A phenylalanine set among leucines on a helical face is the landmark of this site, with charged residues around its rim. The target is a T6SS transcription factor RovC-like DNA binding domain-containing protein from Alphaproteobacteria, possibly a single domain of it, and the binder is a 71-residue helical minibinder. All structures here are computed, and every effect comes from comparing predicted interfaces, not from measurement.

Target sequence: MKVTKDDFLDQPPGGASLTAYDEAHAKLYLRLLDAEAKGAAWQDVAEVLFGLNAKDEPERASRVYAAHLARARWMTEHGFGQLLGSRLH

Starting design: SEEELNKFIDKVLKENPSLTPSHRKYIRQATLEFMEALGLDTPEELGKFIGASDENKKLFVELVKKAAANQ

The two are predicted to dock like this:
């Protein structure tokens, strides 16, 4: 399954366990983290990764960006380990 | 592509002294497995995963060494 600009939820499903949405969007989360580390403006990231125009939909673009970035950080601390853990055992 | 994959494997060997050229096939296998699991299209993208944190690097190197120990 490939990630496209039309295949996201505004709020990724959350919680302490890895979800199917997380598995399908692992690449998106890595791209968010890479962009943040490089200091990219959230408006540019929202347009590039989600196709959301921050001038037309500033509240939605900000919310979608922030929600996915928060989940991406959870992926770094917990989710990637869960995703890859079965391959280590 | 094979060129991209071989270039990445060479980088892993250079950057990880605990791995030797005898580990090449296990690095290849781990690379392909992580790319599939993470939905990545290129080894370069996997390099970004490995570089993002020490935990990610440990997961990758651990898989390589586990595959080698099963020989």
């Amino acid at each position: 399954m490939k990630v496209t600009k039309d295949d996201f939820l505004d709020q990724p499903p959350g919680g302490a366990s890895l979800t199917a949405y997380d598995e399908a969007h692992a690449k998106l989360y890595l791209r968010l983290l890479d962009a943040e580390a490089k200091g990219a403006a959230w408006q540019d990231v929202a347009e590039v990764l989600f196709g959301l125009n921050a001038k037309d939909e500033p509240e939605r673009a900000s919310r979608v960006y922030a929600a996915h970035l928060a989940r991406a950080r959870w992926m770094t601390e917990h989710g990637f380990g869960q995703l890859l853990g079965s391959r280590l055992h | 592509s094979e060129e991209e994959l071989n270039k990445f494997i060479d980088k892993v060997l250079k950057e990880n002294p605990s791995l030797t050229p005898s580990h090449r096939k296990y690095i290849r296998q781990a690379t392909l497995e992580f790319m599939e699991a993470l939905g990545l299209d290129t080894p370069e993208e996997l390099g970004k995963f490995i570089g993002a944190s020490d935990e990610n690097k440990k997961l990758f190197v651990e898989l390589v060494k586990k595959a080698a120990a099963n020989q």

At the outset, binder Leu38 and Phe49 rest on that phenylalanine, target Phe80. Binder Asp41 and Glu45 form salt bridges with target Lys27, and the binder's fourth helix lies along target Leu88. Mutations always refer to the binder, and each step is compared with the current lead, initially this design.

The first step is E33W, in helix 2, where the glutamate grazes target Arg87. Predicted affinity falls, and the variant cannot be placed reliably. Losing an acid near that arginine may matter, as may the bulk of tryptophan.

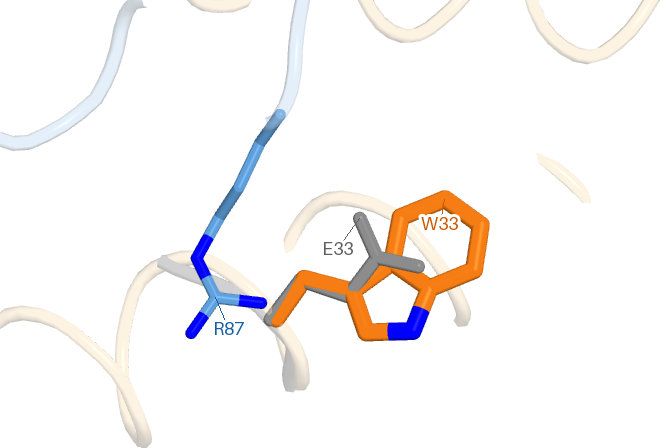
E33W overlaid on the earlier pose near target Arg87, with the old side chain gray, the new one orange and target residues blue. Each close-up shows one of several predicted models, with close polar atoms joined by dashes; the discussion ignores those that don't recur across predictions.

E62W replaces a helix 4 glutamate that only brushes target Leu88. The mutation is predicted to be damaging. No dependable pose emerges, and so faint an original contact does little to explain why.

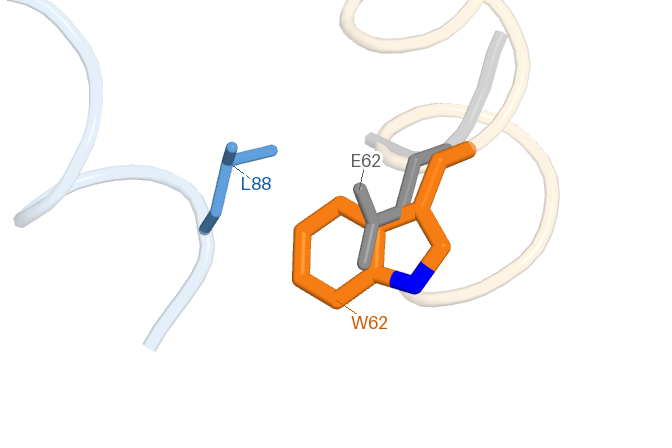
E62W overlaid on the earlier pose beside target Leu88.

L40R/E62D/L63M changes a loop leucine lying against target Lys27 and Leu30, along with Glu62 and Leu63, both near target Leu88. Predicted affinity drops, and the binding mode becomes uncertain. An arginine beside target Lys27 could be repelled, but the mutations cannot be separated.

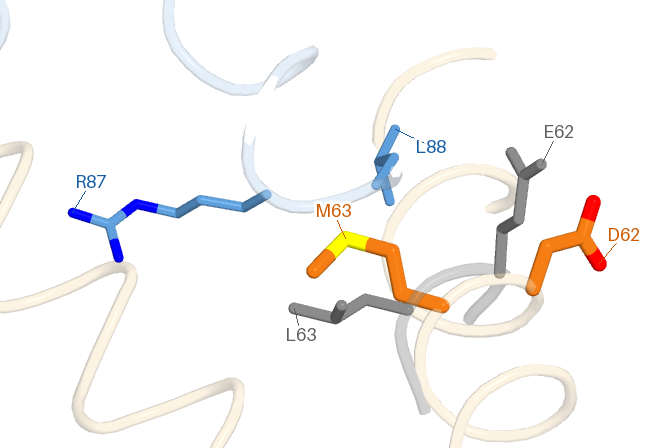
L63M and E62D overlaid on the earlier pose, with target Arg87 and Leu88.

K48N removes a helix 3 lysine that forms a salt bridge with target Asp34 but also sits near the like charge of target Lys38. The change is predicted to be tolerated, with no real gain, and is not kept. Asparagine hardly reaches Asp34, so the lost attraction and the relieved repulsion may cancel.

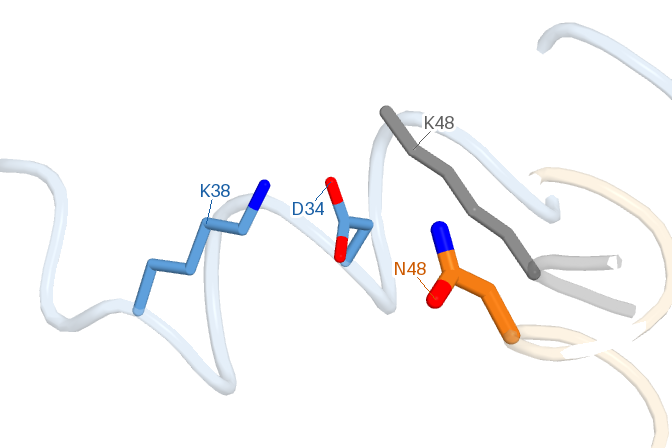
K48N with target Asp34 and Lys38.

E36Y/L38Y/G39D alters the helix 2 leucine on target Phe80 and two residues that skim target Arg87 and Lys27, respectively. Predicted affinity holds level, and the current lead stays. Binder Tyr36 finds no lasting partner, Tyr38 meets target Ala26 and Leu83, and Asp39 touches target Met1. These gains may be offset by losses, including the bridge from binder Glu45 to target Lys27.

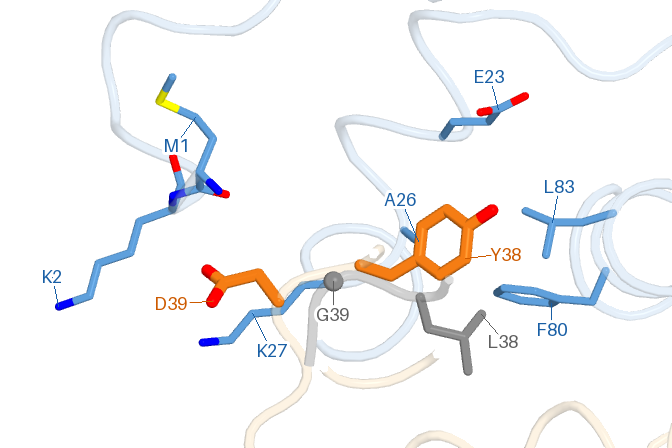
L38Y and G39D among target Met1, Ala26, Lys27, Phe80 and Leu83.

L38K puts a charge in place of the same leucine on target Phe80. It is predicted to be tolerated but no better, and is set aside. The lysine pairs with target Glu23 and leans on Leu83, while the pose shifts and binder Phe34 reaches target Phe80. That rearrangement may compensate for the missing leucine.

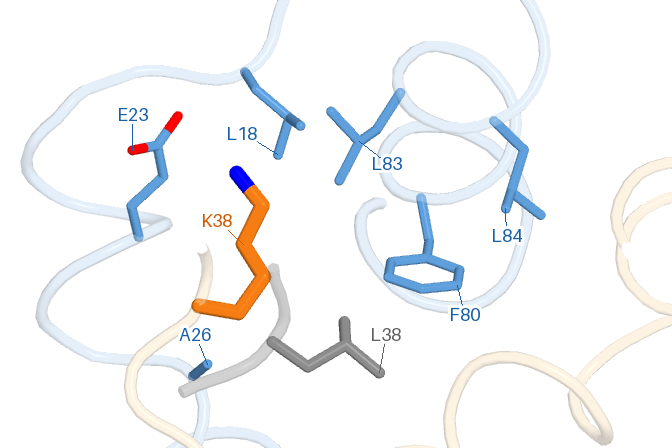
L38K with target Glu23, Ala26, Phe80 and Leu83.

With L38R, arginine replaces that leucine on target Phe80. Predicted affinity declines, and no trustworthy pose is found. Since lysine is accommodated, charge alone is an unlikely cause; the broad guanidinium group may fit less well.

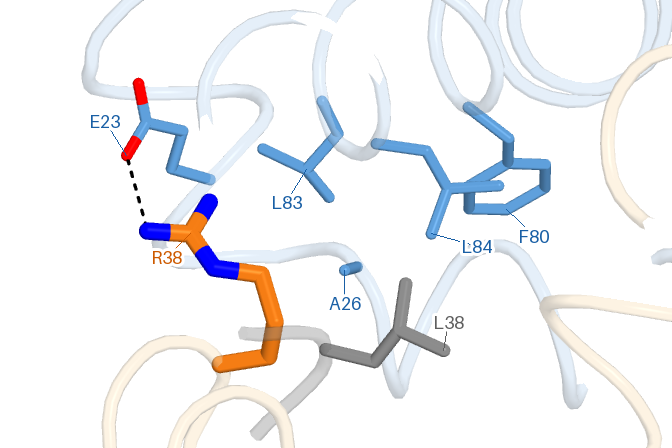
L38R with target Glu23, Phe80 and Leu83.

L40A trims the loop leucine that contacts target Lys27 and Leu30. Predicted affinity rises, and this becomes the current lead. Alanine makes no stable contact itself, but the binder shifts, bringing its Phe34 against target Leu83 and Arg87 and its Leu38 against target Ala26. The benefit probably comes from this reseating.

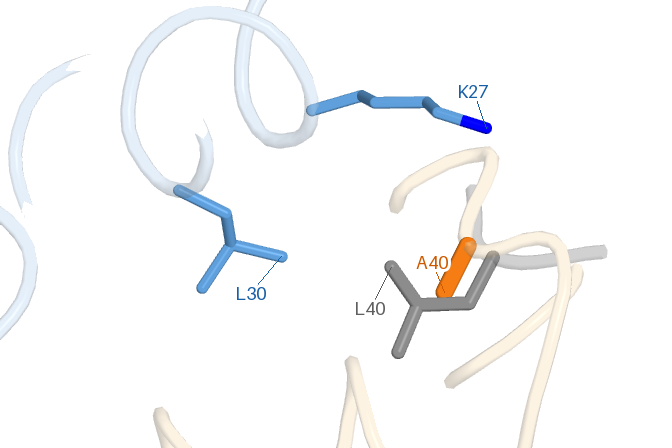
L40A beside target Lys27 and Leu30.

E33K/L63F reverses the charge of a glutamate now bridged to target Arg87 and enlarges a leucine nestled against target Leu84, Arg87 and Leu88. The pair is predicted to be severely damaging, and the complex has no reliable arrangement. Repulsion from Arg87 and crowding by the ring are both plausible.

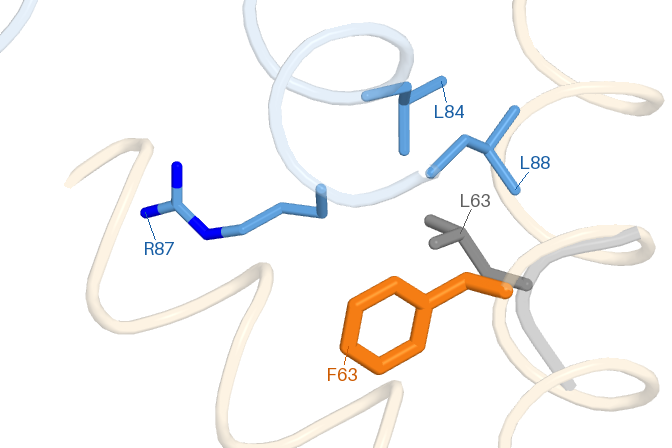
L63F overlaid on the earlier pose, with target Leu84, Arg87 and Leu88.

F34L/A37Q acts on helix 2, where the phenylalanine covers target Leu83, Leu84 and Arg87 and the alanine just reaches target Glu23 and Arg87. Predicted affinity rises sharply, and both mutations enter the current lead. Binder Leu34 retains target Leu84 and Arg87, while Gln37 lies on target Leu83 and hydrogen-bonds to Glu23 and Arg87. An amide can both donate and accept hydrogen bonds, which suits these opposite charges. The smaller leucine may make room for it, though neither mutation is tested alone.

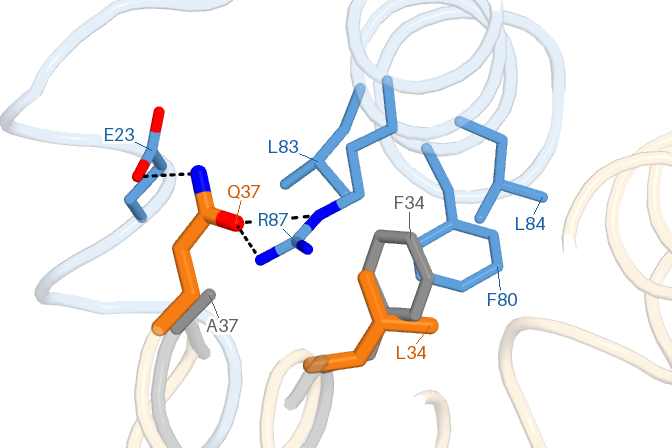
F34L and A37Q with target Glu23, Leu83, Leu84 and Arg87.

F49I/L59Y/L63Y changes the helix 3 ring now seated among target Ala26, Leu30, Met75, Thr76 and Phe80. It also replaces binder Leu59, on target Gly81 and Leu84, and binder Leu63, on target Arg87 and Leu88. Predicted affinity plummets, and placement is uncertain. Isoleucine may underfill the pocket, or the tyrosines may crowd helix 4 away.

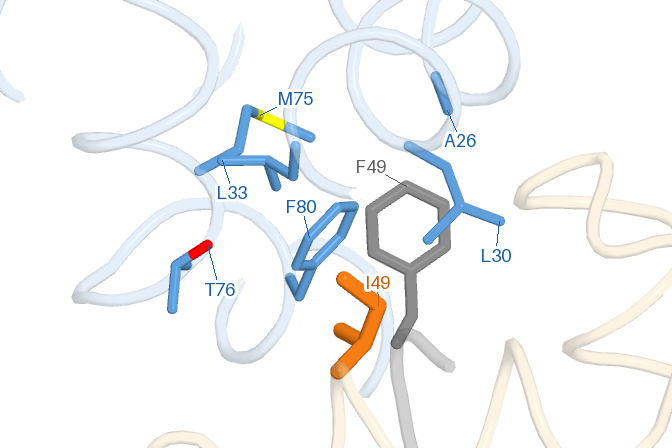
F49I with target Ala26, Leu30, Met75, Thr76 and Phe80.

D41N/I50T neutralizes the loop aspartate paired with target Lys27 and makes a helix 3 isoleucine on target Phe80 more polar. The combination is predicted to be damaging. Binder Asn41 keeps only a glancing contact with the lysine, while Thr50 stays on the ring. Although binder Lys48 gains a bridge to target Asp34, the lost charge pair or the weaker hydrophobic contact seems to outweigh it.

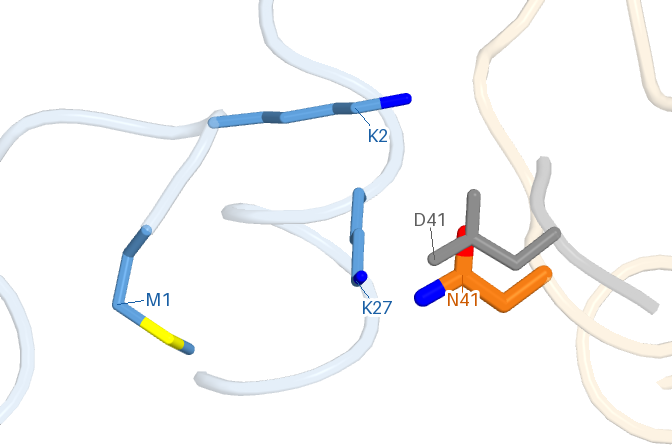
D41N near target Met1, Lys2 and Lys27.

F49L changes only the ring in the pocket between target Ala26, Leu30, Met75, Thr76 and Phe80. Predicted affinity falls steeply. Leucine no longer reaches Ala26 or Met75, and binder Gln37 loses its hydrogen bond to target Glu23. The full ring appears to fill the pocket and steady neighboring contacts.

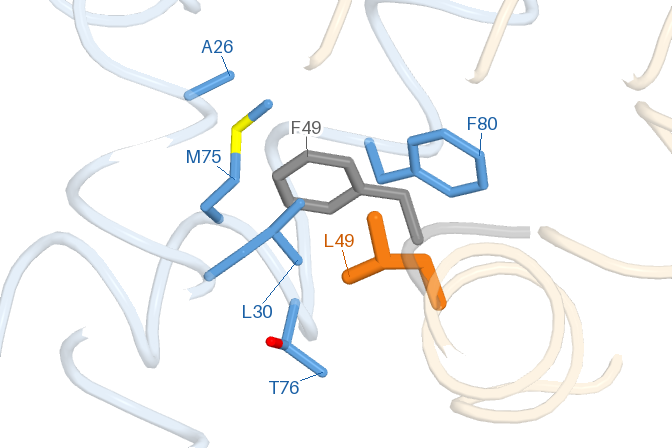
F49L with target Ala26, Leu30, Met75, Thr76 and Phe80.

Q37N/E45L/K66W alters the glutamine linking target Glu23 and Arg87, a glutamate paired with target Lys27, and a helix 4 lysine bonded to the backbone of target Leu88. The set is predicted to be heavily damaging and yields no credible pose. Several polar links are at risk together, so no single mutation can be blamed.

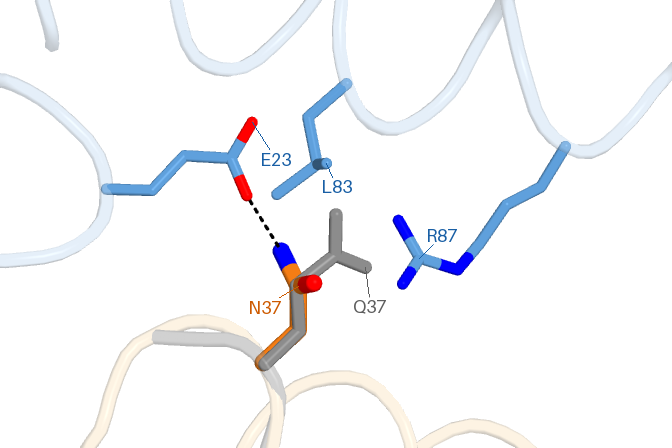
Q37N with target Glu23, Leu83 and Arg87.

A30L/I50V/K66E changes a helix 2 alanine with no regular partner, the isoleucine on target Phe80, and the lysine at target Leu88. This is predicted to be advantageous, and all three are carried forward. Binder Leu30 grazes target Arg87, Val50 stays on target Phe80, and Glu66 lies along target Leu88 and His89, hydrogen-bonding to the histidine and its backbone. Those bonds offer a likely explanation, though the step does not isolate them.

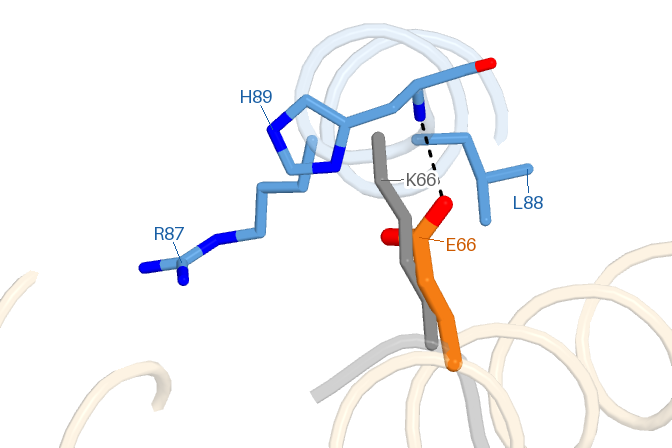
K66E with target Arg87, Leu88 and His89.

F49L returns in this background, where the ring still touches target Ala26, Leu30, Met75, Thr76 and Phe80. Predicted affinity goes down. Leucine again misses Ala26 and Met75, supporting the idea that this pocket needs the longer reach of phenylalanine.

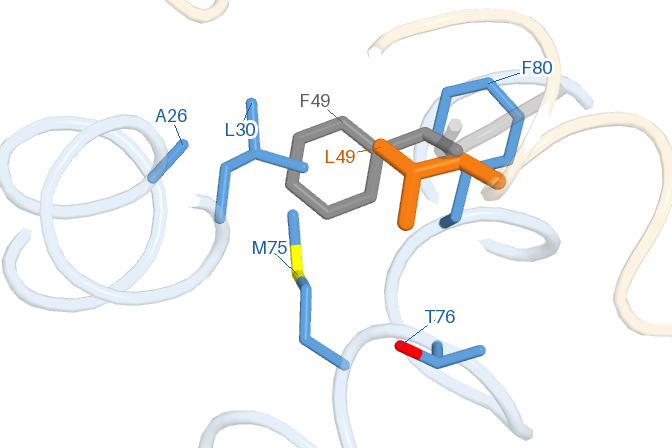
F49L in the updated design, with target Ala26, Leu30, Met75, Thr76 and Phe80.

L63A shortens the helix 4 leucine resting on target Leu84, Arg87 and Leu88. The prediction is that this is damaging. Alanine scarcely meets Leu88, and binder Glu66 loses its bond to the backbone of target His89. The leucine probably holds this end of the site in position.

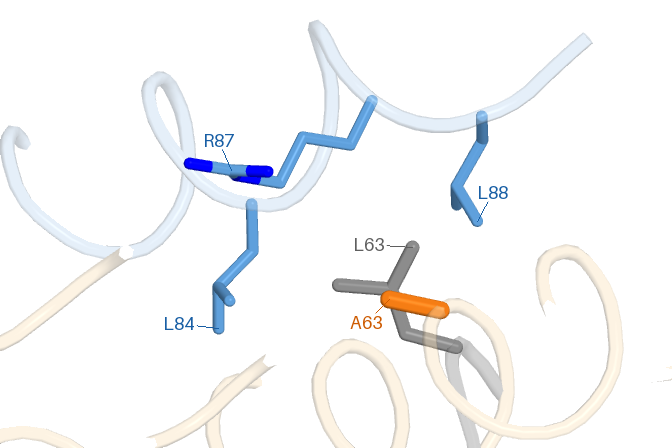
L63A with target Leu84, Arg87 and Leu88.

A40L restores the original leucine in the loop, where alanine has no consistent contact. Predicted affinity increases, giving a new current lead. The leucine now sits on target Ala26 and Lys27, whereas it began on Lys27 and Leu30. Since removing it helped earlier, its value seems to depend on how the surrounding residues seat the binder.

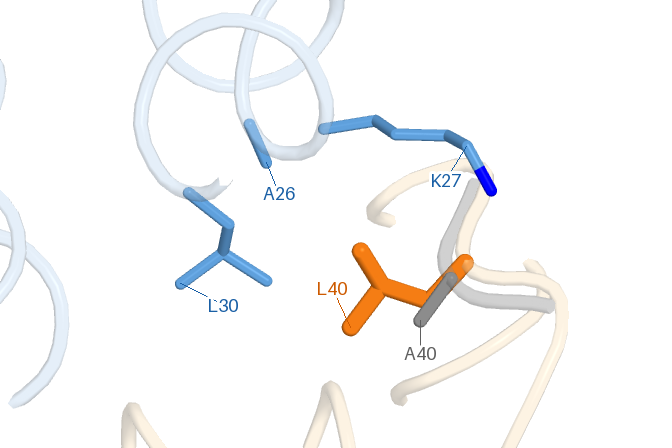
A40L with target Ala26, Lys27 and Leu30.

L38M/L40Y replaces that loop leucine on target Ala26 and Lys27, together with the helix 2 leucine on target Glu23, Ala26, Phe80 and Leu83. Predicted affinity suffers a large fall. Binder Met38 trades target Glu23 for Met75, and Tyr40 reaches target Leu30 and bonds to the backbone of Ala26. Binder Phe49 loses Ala26, hinting at displacement, but the contacts do not readily explain so large a loss.

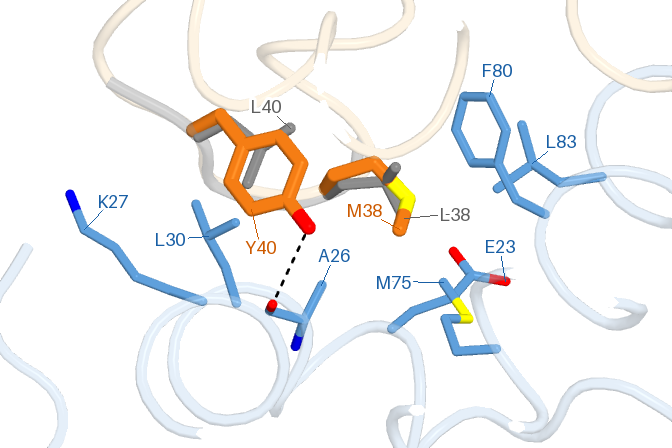
L38M and L40Y with target Glu23, Ala26, Lys27, Leu30, Met75, Phe80 and Leu83.

The best design overall is the one reached with A40L, which differs from the start by A30L/F34L/A37Q/I50V/K66E. Its predicted affinity is far higher than the starting design's, and its interface is modelled with confidence.

Final design: SEEELNKFIDKVLKENPSLTPSHRKYIRQLTLELMEQLGLDTPEELGKFVGASDENKKLFVELVKEAAANQ

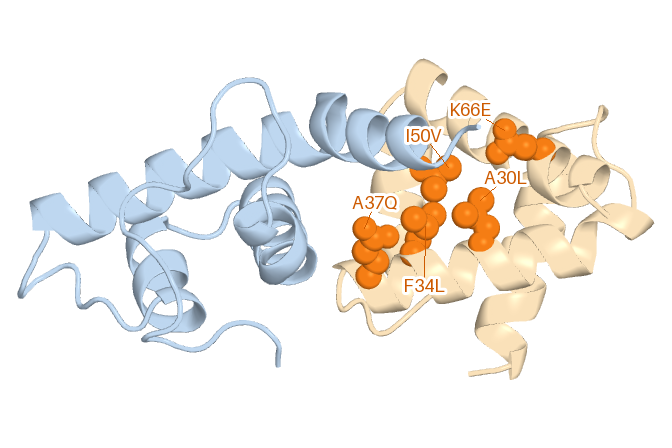
The final complex, with the target pale blue, the binder pale orange and side chains that differ from the start as orange spheres.

For this target, the predictions favor a closely fitted hydrophobic center. Phenylalanine at binder position 49 fills the pocket beside target Phe80, supported by aliphatic residues at 38, 46 and 50. Leucines at binder positions 34, 59 and 63 cover the stretch from target Gly81 to Leu88. Leucine at binder position 40 is favored in the final setting, though not in the starting one.

At the rim, the predictions favor glutamine at binder position 37 between target Glu23 and Arg87, and acids at 33 for target Arg87, at 41 and 45 for target Lys27, and at 66 for target His89. Support for these comes mostly from contacts and combined mutations. The salt bridge from binder position 48 looks dispensable. The changes to avoid are shrinking binder Phe49 or Leu63, arginine at 38, and tryptophan at 33 or 62. Aromatics at 40, 59 or 63 and loss of the acids facing target Lys27 also deserve caution, although they are seen only in combinations.